The target is an EF-hand domain-containing protein from Gnathostomata.

Target sequence: MLLSQATKPAVSDLESSMLTIIQTFHQYSGQKSNLKKADLKELINNEMNNFIVENDTLDKLFADLDQNGDLEIDFKEFIALIAMVTSACNELFDHQTWTTED

Starting minibinder: MSERRRRKRKMILRDLRILKRVLQAAKPENRAFIYGLRFFYLETKRMAEPIDDPEIKREVAETEAVVELKMNQ

Co-folded model of the target and the binder:
């Protein structure tokens, strides 16, 4: 996220969040290519570890995300994962859960 | 079968498969996230109920088993 005091007429918080998603993808895929399996695992472990943990299941997740079977995840396929995680979190909001119940 | 129904079937199957894998990889300590995944599953199951399709029924059964396992750990 950009420092707030350095703003021009700025993108919205939503637009900023969307740019962060894009920037995160490219941080792990590099400027040249899509995410390889190891890149996806690294992204998940560093950026999504409150939701998803590394284990043998990530191989199957990678395979299911890789719709065209080229052994890489493009940005559109990565967005499918983001949409699933975000949708799950939204269900908590719709059911009015503070997420502090045990 | 109409193109709209074929797309709905395809969407439900994709959602169930990805949901199953995300559930299996979900951090066990994050109970709120697991509950959210369960709520999302219940909505997907509701959308799937009117579709009399053997593959959907199989994926629902498999995903439900994973939900039960994660809810009880």
């Amino acid at each position: 996220m950009l420092l707030s005091q350095a703003t021009k007429p700025a993108v919205s918080d939503l637009e900023s969040s969307m740019l962060t998603i894009i920037q995160t993808f490219h941080q792990y895929s590099g400027q040249k290519s899509n995410l390889k399996k190891a890149d996806l695992k690294e992204l998940i472990n560093n950026e999504m570890n409150n939701f998803i943990v590394e284990n043998d299941t990530l191989d199957k997740l990678f395979a299911d995300l890789d719709q065209n079977g080229d052994l890489e995840i493009d940005f559109k396929e990565f967005i499918a994962l983001i949409a699933m995680v975000t949708s799950a979190c939204n269900e908590l909001f719709d059911h009015q859960t503070w997420t502090t119940e045990d | 079968m109409s193109e709209r129904r074929r797309r709905k079937r395809k969407m439900i199957l994709r959602d169930l498969r990805i949901l199953k894998r995300v559930l299996q990889a979900a951090k066990p300590e994050n109970r709120a996230f697991i509950y959210g995944l369960r709520f999302f599953y219940l909505e997907t199951k509701r959308m799937a109920e009117p579709i009399d399709d053997p593959e959907i029924k199989r994926e629902v059964a498999e995903t439900e088993a994973v939900v039960e396992l994660k809810m009880n750990q």

All structures and binding outcomes here were predicted by computation, and none was measured.

The first step, Leu19Ile, seemed in the prediction to disfavor complex formation relative to the starting design. The binder's Leu19, in helix 1, had rested against target Met84, whereas the mutant could not be placed reliably on the target. Isoleucine is just as hydrophobic but branches closer to the backbone, so shape may have mattered. The starting design remained the parent, meaning the best design so far, on which the next mutation was made.

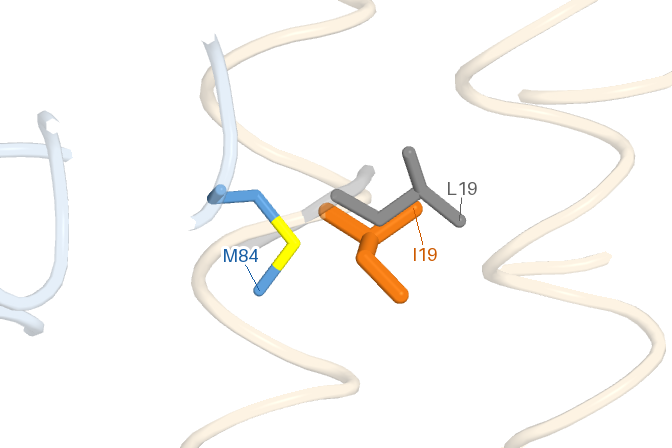
Leu19Ile beside target Met84, with the old side chain in gray, the new one in orange and the target's residues in blue. In every panel, a dashed line is a polar contact in that particular model; the text counts only contacts that most of the models share.

For Arg21Tyr, also in helix 1, predicted binding was lower. Arg21 had lain against target Lys60 and Leu61, forming a salt bridge with Asp64 while holding its positive charge near that of Lys60. Tyrosine gave no dependable bound structure, perhaps because a rigid, neutral ring suited this charged patch poorly. The mutation was dropped.

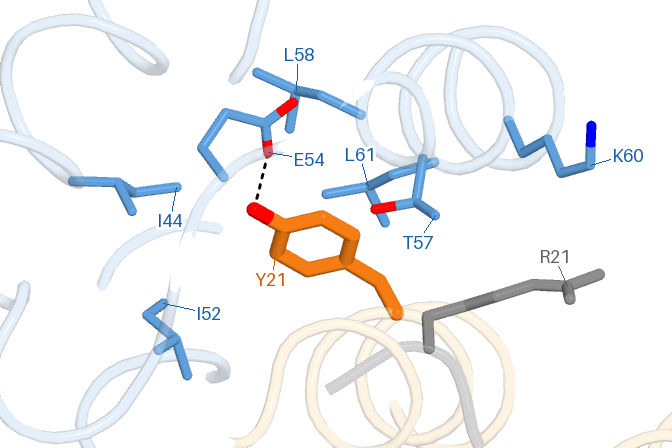
Arg21Tyr with target residues including Thr57, Leu58, Lys60 and Leu61.

With Ala25Leu, modelled binding came out stronger than for the parent. Ala25, late in helix 1, had touched target Thr57 and made a backbone hydrogen bond to Val53. Leucine kept both and also reached the target's Ile52, Leu58 and Leu61, probably filling hydrophobic space that a methyl group had left empty. In binder helix 2, Phe33 gained contact with target Ile52 and Leu37 with Met84, while Phe39 lost Leu92. This variant became the parent.

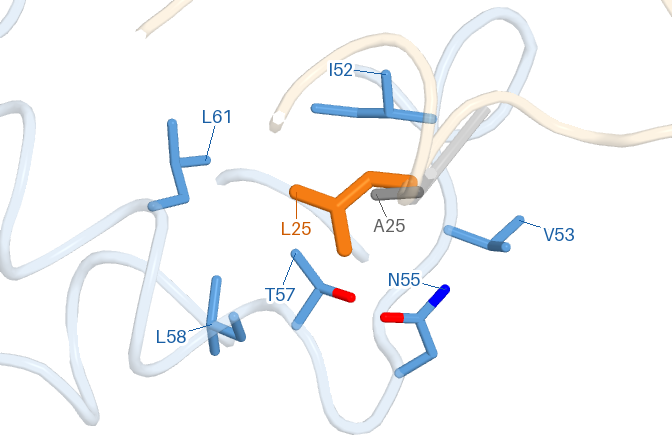
Ala25Leu among target Ile52, Val53, Thr57, Leu58 and Leu61.

Relative to that parent, Arg21Asp+Phe39Asn was predicted to favor complex formation. Asp21 still lay against target Thr57, Lys60 and Leu61, but the charge pairing was reversed: it formed a salt bridge with Lys60 and sat near the similarly charged Asp64. In helix 2, Phe39 had contacted target Glu91 and His95; asparagine kept only Glu91 but hydrogen-bonded to it, as an amide readily can. Elsewhere, binder Lys20 came close to the target's positive Lys60, and binder Leu37 left Met84. This step could not divide the credit, and both mutations were carried forward.

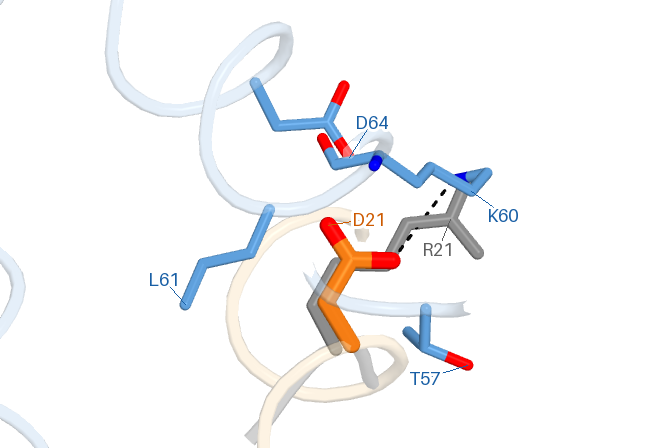
Arg21Asp with target Thr57, Lys60, Leu61 and Asp64.

For Lys20Asp+Leu37Met, computed binding was much lower. On paper, an acid at position 20 of helix 1 should have relieved the repulsion from target Lys60, and methionine might have kept the hydrophobic contact that Leu37, in helix 2, made with target Ala88. No trustworthy complex emerged, however, so the contacts neither explained the loss nor singled out a mutation. Neither was kept.

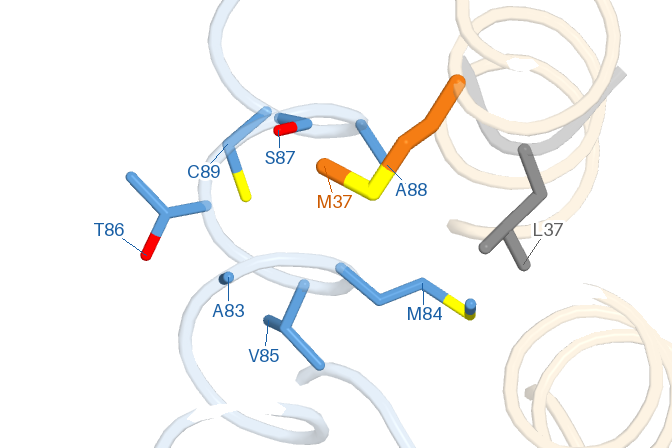
Leu37Met, laid onto the parent's pose, near target Met84, Ser87 and Ala88.

With Phe33Asn, predicted binding came out far weaker than for the parent, which was retained. The helix 2 ring had nestled against target Phe51, Val85 and Ala88, and without it the binder's placement became uncertain. A small polar amide presumably could not cover this nonpolar surface or find hydrogen-bond partners there.

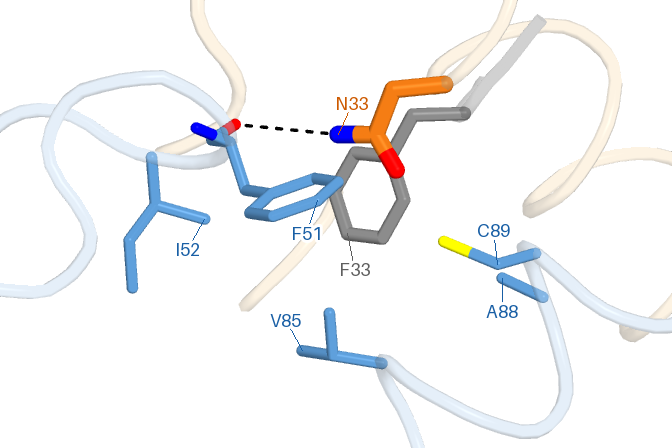
Phe33Asn facing target Phe51, Ile52, Val85, Ala88 and Cys89.

Phe33Val+Gly36Trp seemed in the model to strongly disfavor complex formation, and it yielded no reliable arrangement. Valine kept position 33 hydrophobic but offered less surface to target Phe51, Val85 and Ala88. Gly36, a turn further along helix 2, had only grazed target Ala88 and Glu91, and there may have been no room for tryptophan. Lost packing, crowding or both could have been responsible, and the pair was discarded.

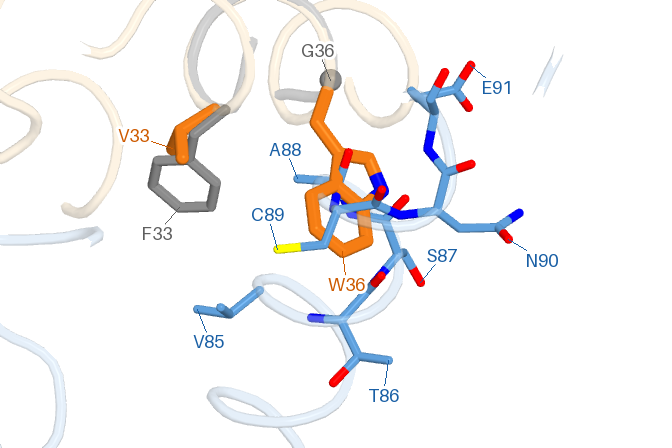
Phe33Val+Gly36Trp, laid onto the parent's pose, beside the target stretch from Val85 to Glu91.

For Val22Ala, expected binding was much lower. Val22 in helix 1 had pressed against target Met84, while alanine held no consistent contact with the target. So large a loss from removing two methyl groups suggested that valine completed a snug hydrophobic fit. It stayed in the parent.

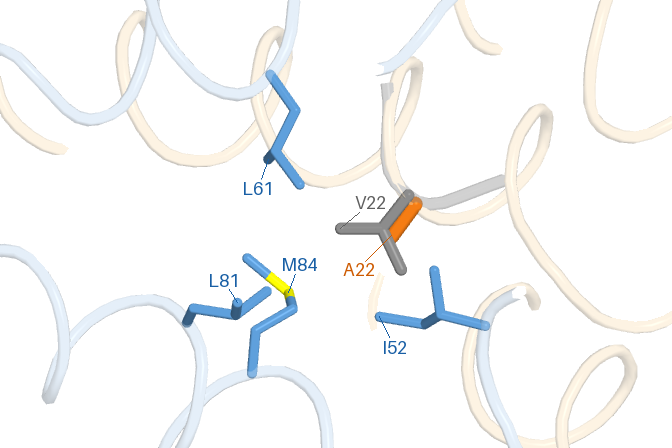
Val22Ala with target Ile52, Leu61, Leu81 and Met84.

With Asp21His+Lys27His, computed binding came out weaker than for the parent. His21 kept the packing against target Thr57, Lys60 and Leu61 and hydrogen-bonded to Asp64, but gave up the Lys60 salt bridge. In the binder's loop, His27 preserved the backbone hydrogen bond to target Phe51 and the contact with Val53, but lost Asn50. Binder Val22 also parted from target Met84, and binder Lys20 no longer approached Lys60. Several of these changes could have contributed, and neither mutation went forward.

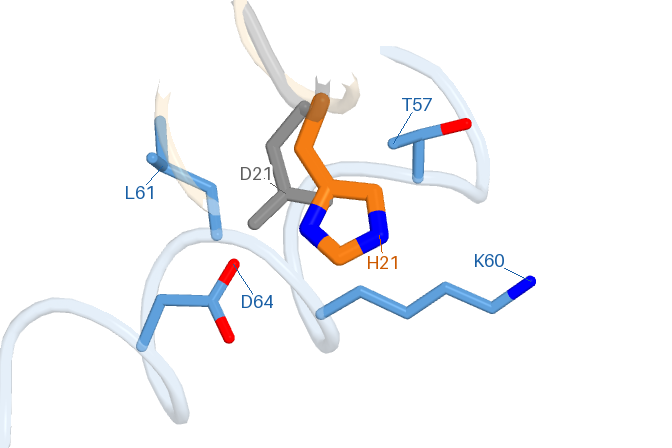
Asp21His alongside target Thr57, Lys60, Leu61 and Asp64.

Relative to the parent, Phe40His seemed to favor the modelled complex. Phe40 in helix 2 had leaned on target Met84 and Ser87. Histidine still offered a flat ring to the methionine and added a hydrogen bond to the serine, plausibly a better match for a partly polar surface. Binder Leu37 regained Met84, although Asp21 lost its salt bridge to target Lys60. The variant became the new parent.

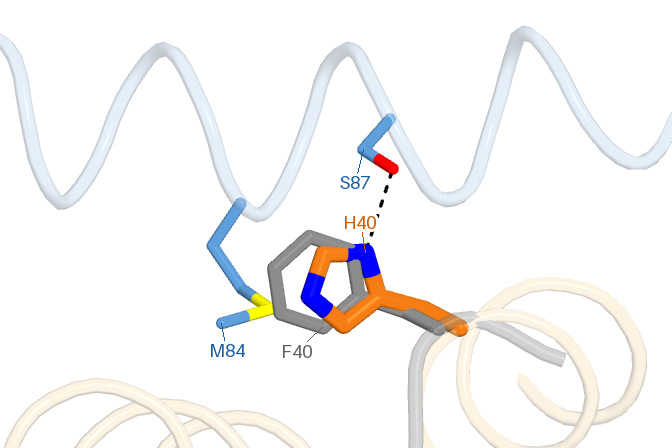
Phe40His next to target Met84 and Ser87.

For Asp21Arg, which restored the starting residue, predicted binding was lower. Arginine touched the same target residues, Thr57, Lys60 and Leu61, and recovered the salt bridge to Asp64, but again put a positive charge beside Lys60. Binder Arg17 also lost its contact with Asp64. This step isolated a preference for aspartate, which was kept. Because the parent showed no Lys60 salt bridge, its advantage may have come from a shorter side chain or from overall charge balance.

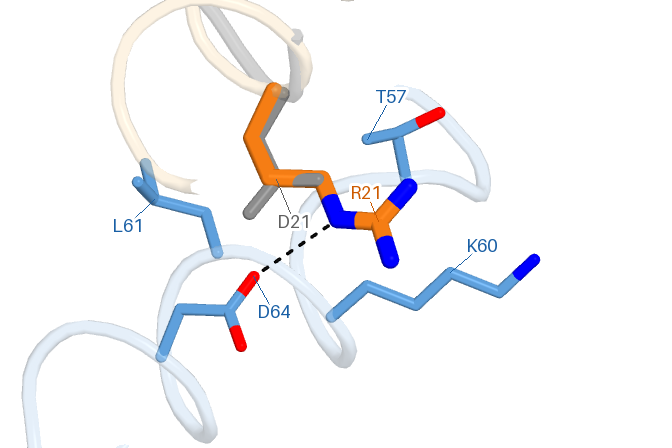
Asp21Arg with target Thr57, Lys60, Leu61 and Asp64.

With Asp21Glu+Phe33Trp, modelled binding came out far weaker, and the binder found no well-defined position. Both mutations preserved chemistry while adding size: glutamate lengthened the acid beside target Lys60 and Asp64, and tryptophan enlarged a ring already surrounded by target Phe51, Ile52, Val85, Ala88 and Cys89. Overfilling that pocket was a plausible cause, but neither mutation was tested alone. The parent was unchanged.

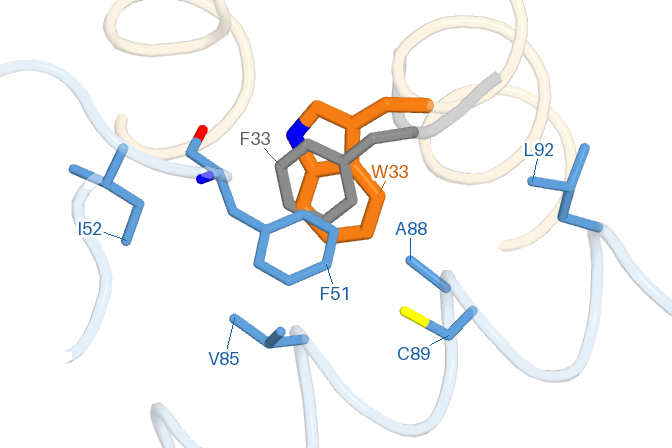
Phe33Trp among target Phe51, Ile52, Val85, Ala88, Cys89 and Leu92.

Asp21Tyr was predicted to disfavor complex formation by a wide margin and was set aside. Aspartate had fitted against target Thr57, Lys60 and Leu61, whereas tyrosine again left no credible complex to inspect. Having now fallen below both an acid and a base, the ring was probably hampered by its bulk or its lack of charge.

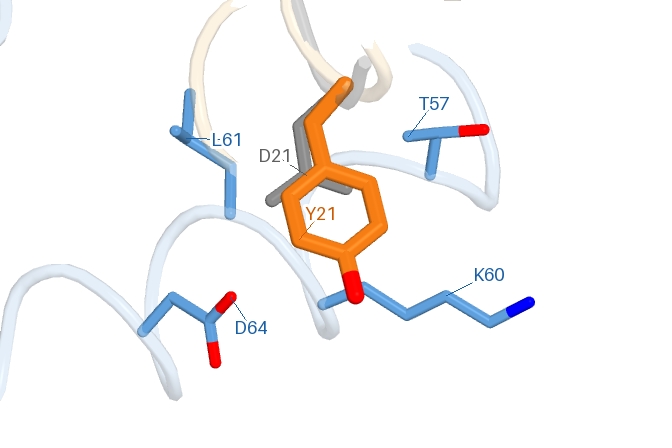
Asp21Tyr near target Thr57, Lys60, Leu61 and Asp64.

For Leu25Lys, computed binding was lower. In this parent, Leu25 contacted target Ile52, Glu54, Asn55, Thr57 and Leu61. Lysine retained the backbone bond to Val53 and added a hydrogen bond to the Thr57 backbone, but packed only against Leu58. Binder Asp21 and Gln24 both lost Thr57, and Gln24 lost its backbone hydrogen bond to target Asn55. A charged tip apparently suited this largely hydrophobic site poorly, and leucine stayed.

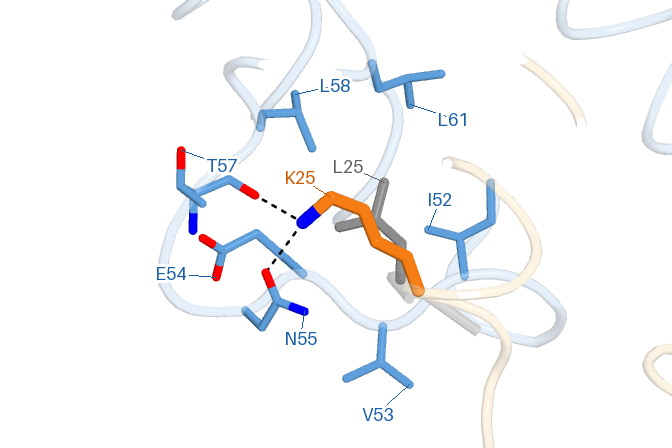
Leu25Lys with target residues including Ile52, Val53, Thr57, Leu58 and Leu61.

With Arg14His+Ala32Tyr, predicted binding came out stronger than for the parent. His14 in helix 1 kept arginine's contact with target Gln67 and added a hydrogen bond to it. Tyr32 in helix 2 touched target Leu92 as alanine had, presumably over a broader area. Binder Arg17 lost its contact with target Asp64. Either mutation or both could have supplied the gain, and they entered the parent together.

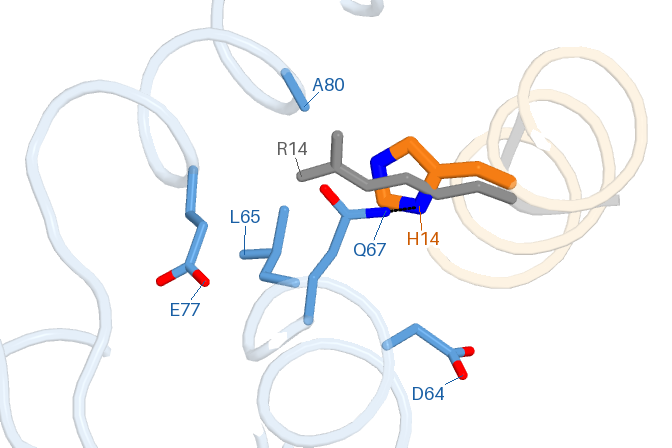
Arg14His beside target Gln67, with Asp64, Leu65, Glu77 and Ala80.

Relative to this parent, Leu25Met seemed to favor complex formation in the prediction, and it was adopted. Both side chains lay against target Ile52, Thr57, Leu58 and Leu61, with the same backbone hydrogen bond to Val53, so the contacts did not explain the gain. Unbranched, flexible methionine may simply have settled more comfortably into the same space.

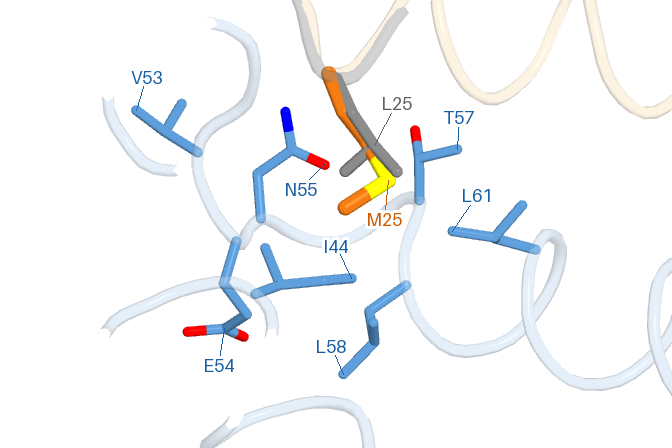
Leu25Met with target residues including Ile44, Val53, Thr57, Leu58 and Leu61.

For Lys27Arg, expected binding was about steady. Arginine preserved the loop's contacts with target Asn50 and Val53 and its backbone bond to Phe51. It also reached target Asn49, hydrogen-bonding to both its side chain and its backbone. These additions brought no clear benefit, possibly because they only replaced bonds to water, and the parent kept Lys27.

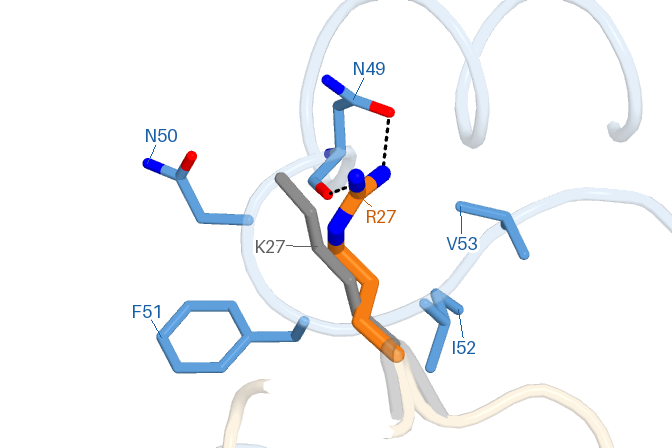
Lys27Arg along the target loop from Asn49 to Val53.

The best design overall was therefore Arg14His+Arg21Asp+Ala25Met+Ala32Tyr+Phe39Asn+Phe40His. Its predicted binding ranked far above that of the starting design, and its interface was modelled with confidence.

Final sequence: MSERRRRKRKMILHDLRILKDVLQMAKPENRYFIYGLRNHYLETKRMAEPIDDPEIKREVAETEAVVELKMNQ

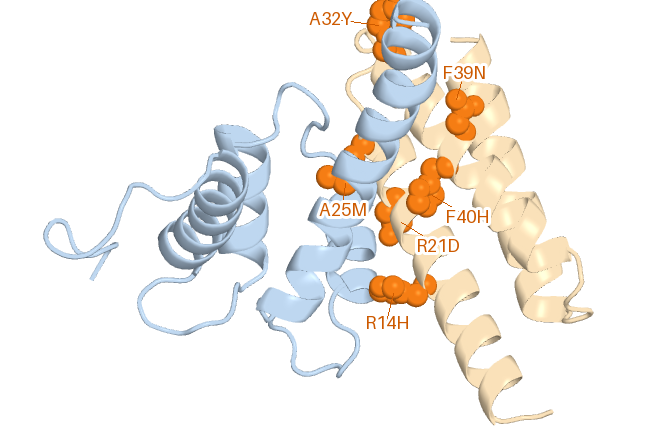
The whole final complex, with the target in pale blue, the binder in pale orange and the side chains that differ from the start as orange spheres.

Against this target, the predictions favored a binder with a closely fitted hydrophobic core. Binder Phe33 covered target Phe51, Ile52, Val85 and Ala88, and every variant that replaced it fared far worse, although only asparagine was tried alone. Binder Leu19 and Val22 met target Met84, where a change of branching at 19 or a trimmed side chain at 22 was costly. Position 25 did best with a long nonpolar side chain reaching target Ile52, Leu58 and Leu61: methionine ranked above leucine, and leucine above alanine or lysine. Backbone hydrogen bonds from binder positions 25 and 27 to target Val53 and Phe51 ran alongside this core.

Around the core, the predictions favored compact polar side chains. Histidine at binder position 40 served both target Met84 and Ser87, and aspartate at 21 was preferred to arginine or tyrosine beside target Lys60. Binder His14 near target Gln67 and Asn39 near Glu91, like the larger Tyr32 against Leu92, were supported only as members of pairs. The changes to avoid, by these predictions, were shrinking the core residues, putting an amide or a charge among them, and placing tyrosine at 21, with more tentative warnings against tryptophan at 33 or 36 and against Lys20Asp+Leu37Met, whose large loss went unexplained.